A protein surface that mixes greasy side chains with charged ones poses a chemical problem: covering the greasy parts is favorable, but stripping water from a charge is costly unless a partner replaces it. Here a 71-residue minibinder faces such a site on a putative bacterial pre-16S rRNA nuclease. All structures and binding effects are computed, not measured.

Target sequence: MSQKLERILGLDVGTKRIGVAISDPLRVFSREVGLVLRTSDESAYFEIKKICDEYGVLEIVVGVPYNDDGSVGSQAQNCIDFAKPLESFYKVSYYDERFSSQSAEELLRKEGKKYTKNKGLVDIKSACLILQDYLSSHTD

Starting binder: PEERFRRLLRRLERKLERYAPEASEDELDEYAADVDVETLPGMSPERRERIQEFLEREIEEGRERIRRRRQ

Modelled complex:
């Protein structure tokens, strides 16, 4: 049996926009894919499915912004609620963002990007960081 | 953070050791292009260079094996 080459998709789910990242086929690195607009959840699921079909993705990592004490606040609940229907089609893993090792805004600032004028850049970079942290801690 | 990077590089090494023997030359080139080290988040230029050098070494070893099997 040849080695299984299945990428993982990473999502940073916001109220208006969803940042999307994807792994390489060997699940070592993450990279940017883009932004999915959340004009409706149904349209967002359609766009996510298109990306998953294009790359053969069967697993999705969703970042969850728990409160500092670990409780589920409204932002965390929104992310979990959004991802719930995806569980019927994909293996969905929830990544606790309290353990994130880097800030998307800090990385964008180091890159010279003006993210206050383009909030989608933060969402995309955040998805990359979420997925990278997940790959570093969960893949074998 | 240097410890995390070493674990990342070792993970890459193990996965390529399993993949490269079974891959074609084109598949190895596609993998290297897909990684795109210049866009990796949170990487210093020195770490990107180390990853790139490692990828080039593993891919050349894979190509050499393919050439020997053709002889």
């Amino acid at each position: 049996m040849s080695q299984k080459l299945e990428r993982i998709l990473g999502l940073d789910v916001g109220t208006k926009r969803i940042g999307v990242a994807i792994s390489d086929p060997l699940r070592v690195f993450s990279r940017e894919v883009g932004l999915v607009l959340r004009t409706s959840d149904e349209s967002a699921y359609f766009e996510i499915k298109k990306i998953c079909d294009e790359y053969g993705v069967l697993e999705i990592v969703v970042g969850v912004p728990y409160n500092d004490d670990g409780s589920v606040g409204s932002q965390a609940q929104n992310c979990i609620d959004f991802a719930k229907p995806l569980e019927s089609f994909y293996k969905v893993s929830y990544y606790d963002e309290r353990f994130s090792s880097q800030s998307a805004e800090e990385l964008l600032r180091k890159e010279g990007k003006k993210y206050t004028k383009n909030k989608g850049l933060v969402d995309i970079k955040s998805a990359c960081l979420i997925l990278q942290d997940y790959l570093s801690s969960h893949t074998d | 953070p240097e410890e995390r990077f070493r674990r990342l590089l070792r993970r890459l090494e193990r996965k390529l050791e399993r993949y490269a023997p079974e891959a074609s030359e084109d598949e190895l080139d596609e993998y290297a292009a897909d990684v795109d080290v210049e866009t990796l988040p949170g990487m210093s230029p020195e770490r990107r260079e180390r990853i790139q050098e490692f990828l080039e070494r593993e891919i050349e070893e894979g190509r050499e094996r393919i050439r020997r099997r053709r002889q």

Every mutation is in the binder, and each mutant is built on and compared with the running best, initially the starting design.

## Position 42

What happens when Gly42Leu adds a side chain to a binder loop? The mutant ranks better and becomes the running best. Glycine only grazes the target's Gln102 and Leu107, whereas leucine packs against its Cys128, Leu129 and Gln132, probably covering helix surface that glycine cannot. The neighboring binder Pro41 also gains contacts, although binder Asp34 loses its salt bridge to target Arg31.

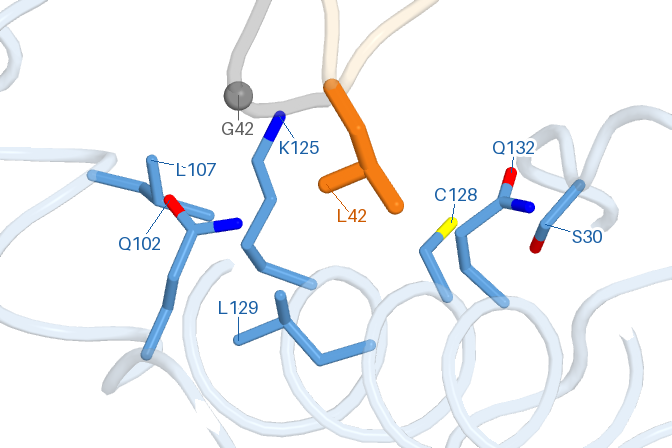
Gly42Leu, with the old residue gray, the new orange, and target residues including Cys128, Leu129 and Gln132 blue. These views use one predicted model apiece and draw its polar contacts as dashes; the text goes by what most predictions agree on, which may be fewer bonds.

## Position 16

How does Leu16Glu, in the binder's first helix, fare? Predicted binding is far weaker. Leucine rests against the target's Leu26, while the mutant cannot be placed on the target reliably. A charge may be costly in this nonpolar setting.

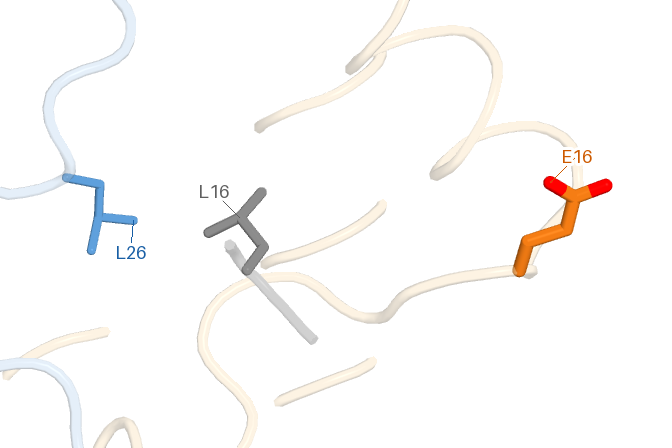
Leu16Glu laid onto the earlier pose, beside target Leu26.

## Positions 15 and 43

What do Lys15Leu in the first helix and Met43Leu in the loop do together? The mutant ranks far worse. Lys15 hydrogen-bonds to the backbone of target Leu26, packs on Leu26 and Val28, and forms a salt bridge with Asp140. Leucine keeps only the Leu26 packing. Leu43 sits closer against target Phe29 than methionine does, so the losses at 15 are the likelier cause.

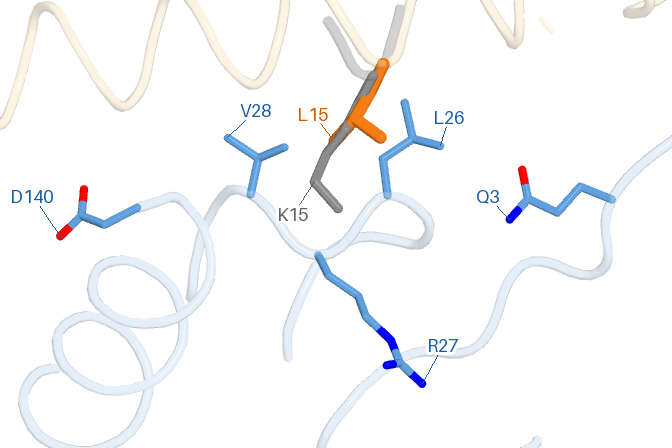
Lys15Leu near target Leu26, Val28 and Asp140.

## Position 12

What follows from Leu12Glu in the first helix? Predicted binding becomes much weaker, and no reliable pose emerges. Leucine covers the target's Val28 and Phe29, side chains that offer a carboxylate nothing in exchange for its water.

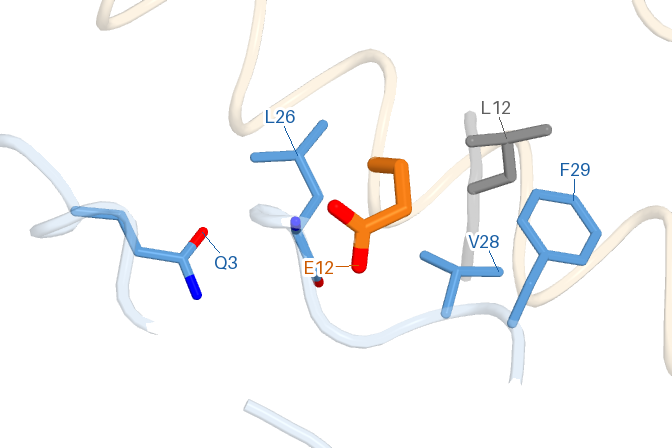
Leu12Glu laid onto the earlier pose, near target Val28 and Phe29.

## Positions 18 and 34

How do Arg18Lys in the first helix and Asp34Trp in the second compare with the running best? The pair ranks worse. Lysine loses Arg18's hydrogen bond to the backbone of target Asp140. Tryptophan packs on the target's Leu5, Pro25 and Leu26 but gives up the salt bridge to its Arg7. Binder Leu8 also leaves target Val28 and Phe29, so the added bulk may not repay these losses.

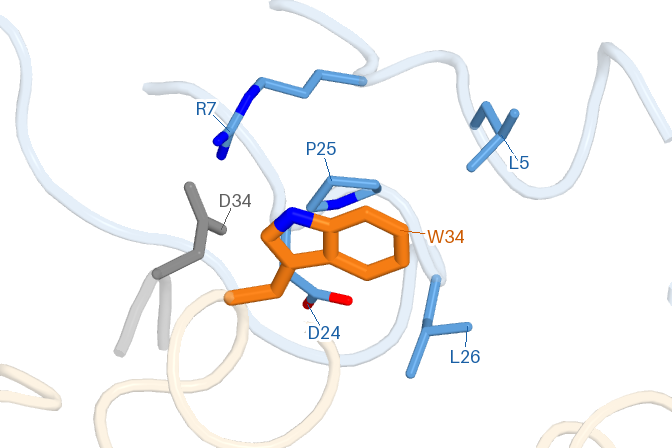
Asp34Trp among target Leu5, Arg7, Pro25 and Leu26.

## Positions 15 and 19

What comes of Lys15Tyr with Tyr19Val, a turn apart on the first helix? Predicted binding is much weaker, with the pose left uncertain. The pair removes both the charge that meets target Asp140 and the ring that lies on target Leu5 and Leu26. Either could be responsible.

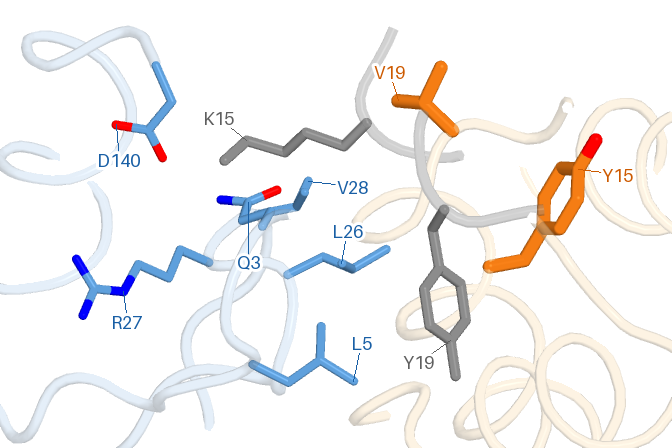
Lys15Tyr and Tyr19Val laid onto the earlier pose, near target Leu5, Leu26 and Asp140.

## Position 41

Where does the loop mutation Pro41Tyr rank? It ranks far worse and yields no trustworthy pose. Proline packs on the target's Arg31 and Glu32, and its backbone hydrogen-bonds to target Lys125. Tyrosine may be too large, or may lose the loop shape that proline imposes.

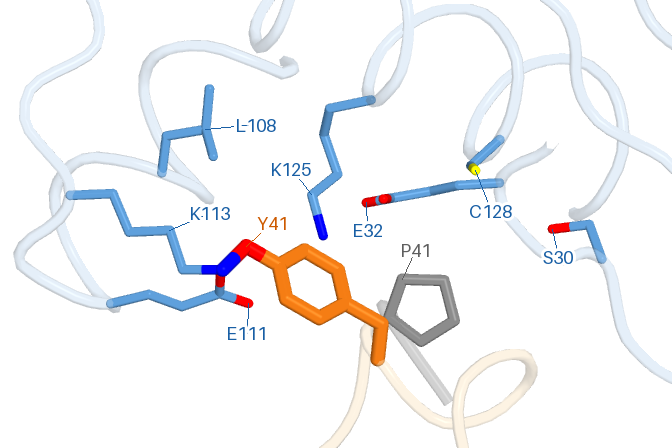
Pro41Tyr near target Ser30, Glu32, Lys125 and Cys128.

## Positions 19 and 31

What is the effect of Tyr19Phe with the second-helix mutation Tyr31Arg? Together they make predicted binding far weaker. Tyr31 hydrogen-bonds to target Asp24 and packs on Asp24, Pro25 and Leu26, whereas arginine only brushes Leu26. Phe19 has no lasting target contact, though that could reflect a shifted pose as much as its missing hydroxyl.

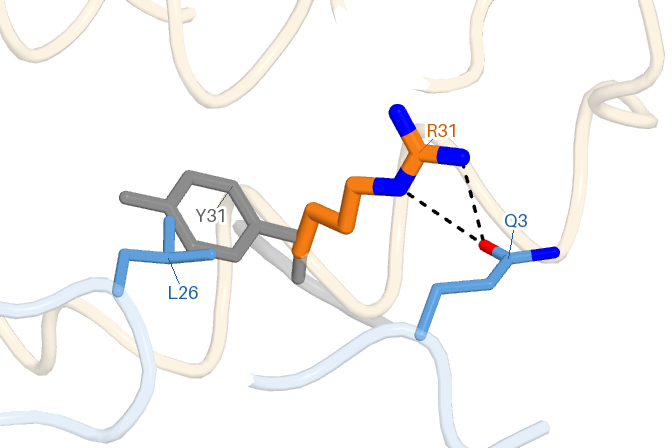
Tyr31Arg near target Gln3 and Leu26, with the old binder laid onto the new pose.

## Positions 4 and 34

How do the charge-preserving mutations Arg4Lys, in the first helix, and Asp34Glu fare? The mutant ranks worse. Lysine loses arginine's hydrogen bond to target Ser101, while glutamate keeps the salt bridge to target Arg7 and the packing on Pro25. The lost bond or the longer acid might explain the result.

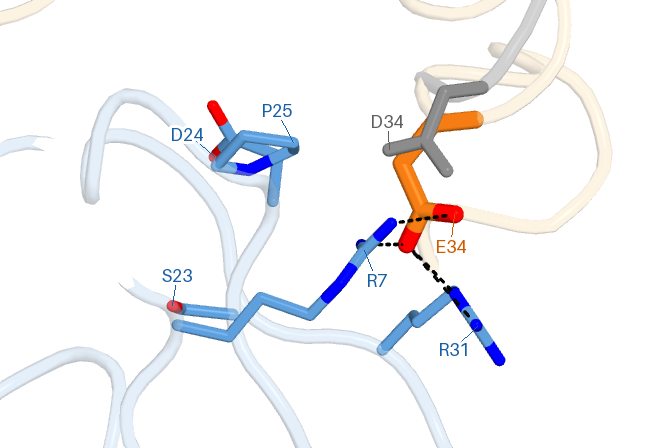
Asp34Glu near target Arg7 and Pro25.

## Position 22

What does Glu22Asn do at the end of the first helix? Predicted binding is about the same, and the running best stays. Asparagine packs on target Ser2, which glutamate hardly reaches, but this peripheral contact seems to count for little.

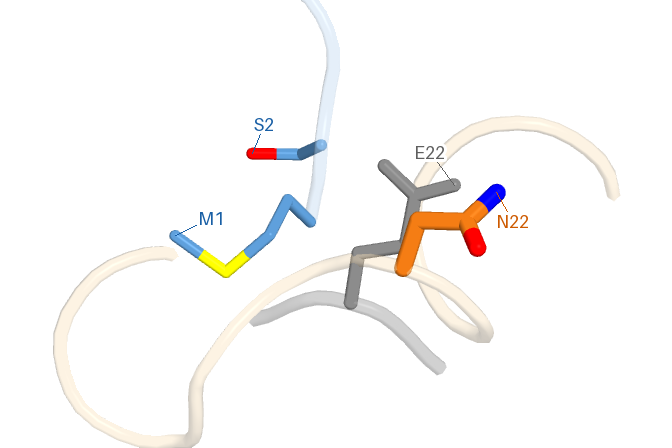
Glu22Asn beside target Met1 and Ser2.

## Position 15

How does Lys15His rank? It ranks much worse. Histidine keeps the hydrogen bond to the backbone of target Leu26 and packs on Leu26 and Asp140, but loses the salt bridge and the Val28 contact. As with leucine and tyrosine, the missing feature may be a long, flexible chain with a positive tip.

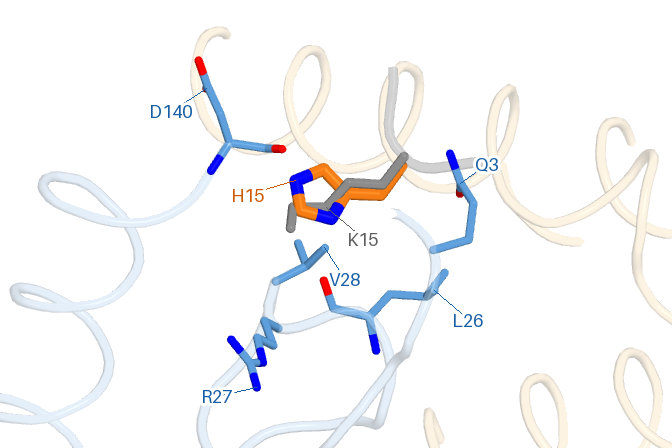
Lys15His near target Leu26, Val28 and Asp140.

## Positions 12 and 22

What happens with Leu12Asp and Glu22His together? Predicted binding is far weaker, and the pose is unresolved. Glu22 scarcely meets the target, so suspicion falls on Asp12, which, like glutamate earlier, replaces the leucine over target Val28 and Phe29 with a charge.

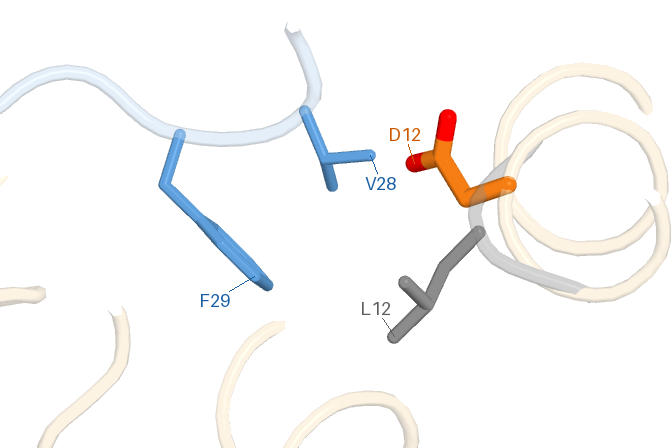
Leu12Asp near target Val28 and Phe29.

## Positions 18 and 40

What results from Arg18Gly with the loop mutation Leu40Glu? This mutant ranks far worse. Glycine loses the hydrogen bond to target Asp140 and may loosen the helix. Leu40 packs on target Phe29, whereas glutamate merely skims Ser30. The two effects cannot be separated.

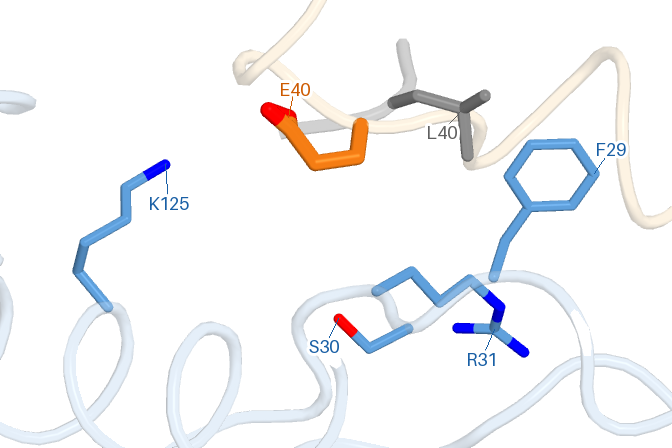
Leu40Glu near target Phe29 and Ser30.

## Positions 22 and 35

How does Glu22Lys fare alongside Val35Ala in the second helix? Predicted binding is much weaker. Position 22 stays at the fringe, now near target Met1. Val35 packs on target Phe29 and makes a backbone hydrogen bond to target Arg31. Alanine keeps neither, which suggests it is too small.

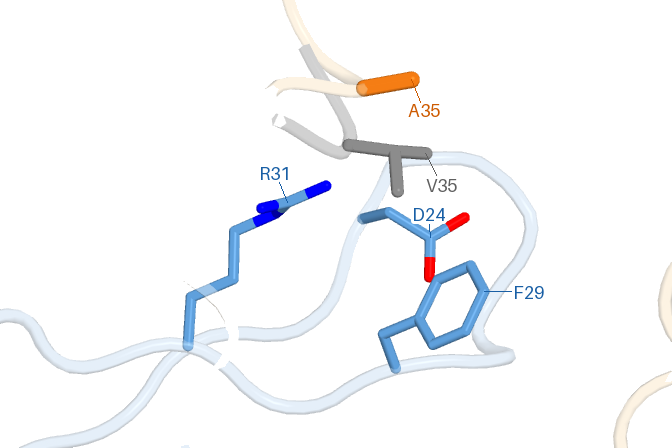
Val35Ala near target Phe29 and Arg31.

## Position 31

What does Tyr31Ile do on its own? The mutant ranks far worse. Isoleucine still packs on the target's Pro25 and Leu26 but loses both the packing and the hydrogen bond with Asp24. With the arginine mutant, this suggests that the site favors a ring and a hydroxyl together.

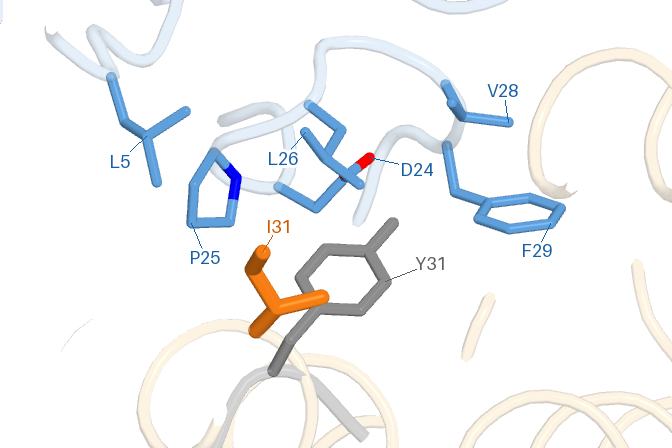
Tyr31Ile near target Asp24, Pro25 and Leu26.

## Positions 11 and 16

What comes of Arg11Lys and Leu16Ile in the first helix? Predicted binding is stronger, and both are carried into the new running best. Arginine hydrogen-bonds to the backbone of target Arg27, while lysine reaches the backbones of both Arg27 and Leu135. Ile16 only grazes target Leu26, so staying nonpolar may matter more there than close contact. Neither mutation can be credited alone.

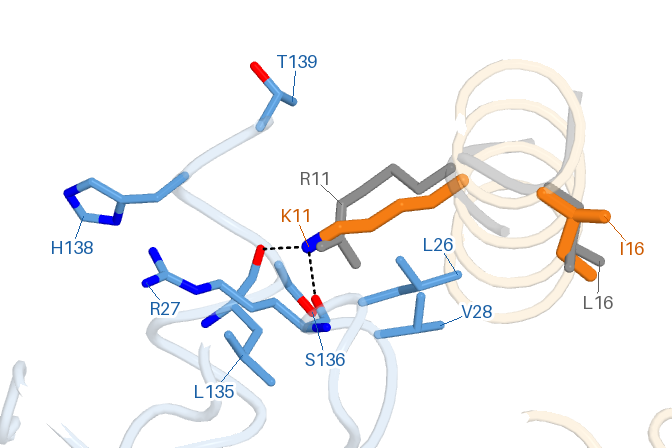
Arg11Lys and Leu16Ile near target Leu26, Arg27 and Leu135.

## Positions 11 and 19

Where do Lys11Thr and Tyr19Ser leave the design? It ranks much worse. Threonine packs on target Thr139 but loses both backbone hydrogen bonds, and serine hardly meets the target's Leu5 and Leu26, which tyrosine covers. Both probably lack the reach. Binder Lys15 also loses its salt bridge to target Asp140.

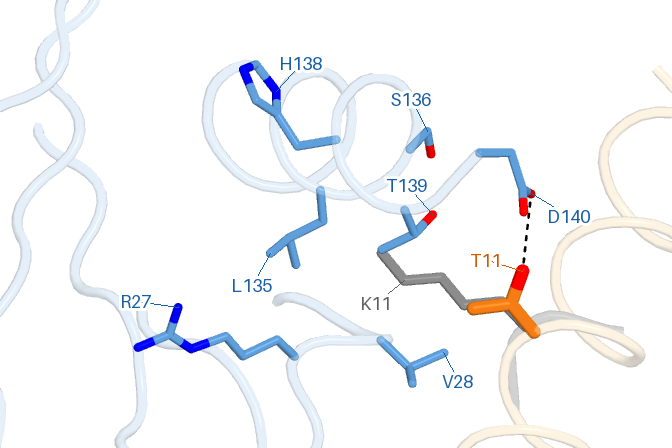
Lys11Thr near target Arg27, Leu135 and Thr139.

## Position 41 again

How does Pro41Thr fare? Predicted binding is far weaker. Proline's packing on the target's Arg31, Glu32 and Cys128 and its backbone bond to Lys125 give way to glancing contacts. Since small threonine and large tyrosine both fall short, proline's rigid ring probably matters more than size.

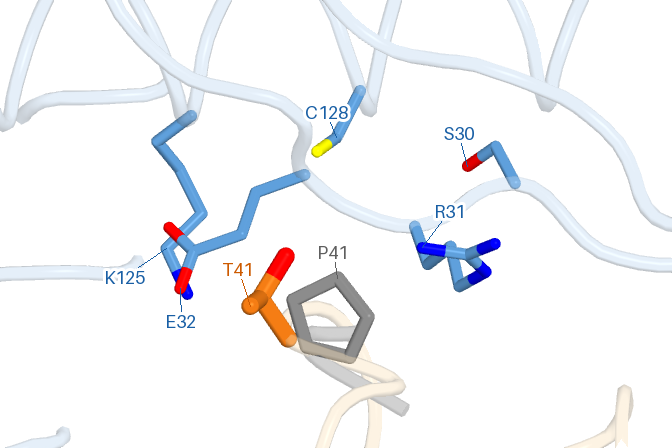
Pro41Thr near target Arg31, Glu32, Lys125 and Cys128.

## Positions 7 and 63

What do Arg7Ala in the binder's first helix and Arg63Lys in its third do? The mutant ranks better and becomes the running best. Neither position has a stable target contact before or after, so the contacts do not explain the gain.

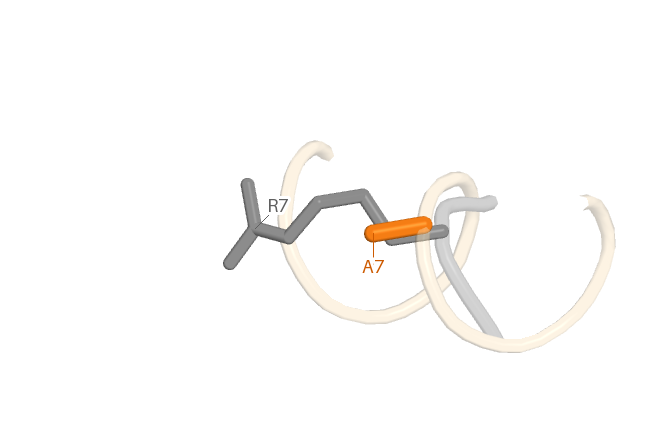
Arg7Ala in the binder, with no target residue close enough to draw.

## What this target wants

The best design overall carries Arg7Ala, Arg11Lys, Leu16Ile, Gly42Leu and Arg63Lys. It ranks far better than the start, and its interface is predicted with confidence.

Final binder: PEERFRALLRKLERKIERYAPEASEDELDEYAADVDVETLPLMSPERRERIQEFLEREIEEGKERIRRRRQ

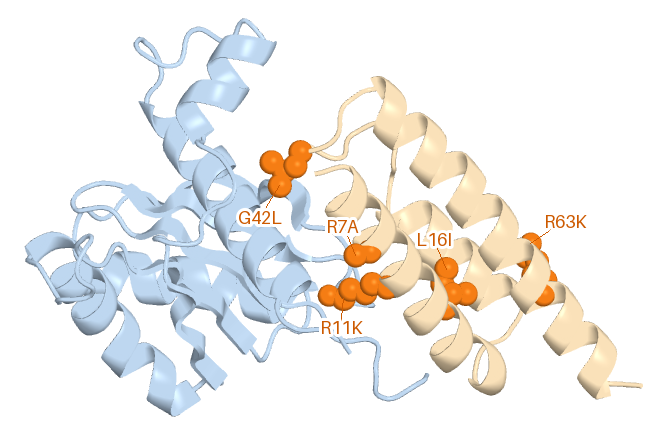
The final complex, with the target pale blue, the binder pale orange and side chains that differ from the start as orange spheres.

The predictions favor a nonpolar cover for the target's loop from Pro25 to Phe29. Binder Leu8 and Leu12 lie on Val28 and Phe29, and binder Val35, Leu40 and Ile51 also meet Phe29. Binder Tyr19 covers target Leu5 and Leu26, while Tyr31 combines packing with a hydrogen bond to target Asp24. In the binder's loop, the models favor proline at 41 and leucine at 42, against the target helix around Cys128.

Around this core, the predictions favor long, positive side chains. Binder Lys11 bonds to the target's backbone and Lys15 lies along its Leu26, Val28 and Asp140. In the final model, binder Arg14 and Arg18 supply the salt bridges to Asp140, and Arg4 pairs with target Asp133. Binder Asp34 provides the opposite charge for target Arg7.

The predictions argue against acids at binder positions 12 and 16 and against replacing Lys15, Tyr31 or Pro41. Less certainly, because the mutations come in pairs, they also disfavor an acid at 40 and smaller side chains at 11, 19 and 35.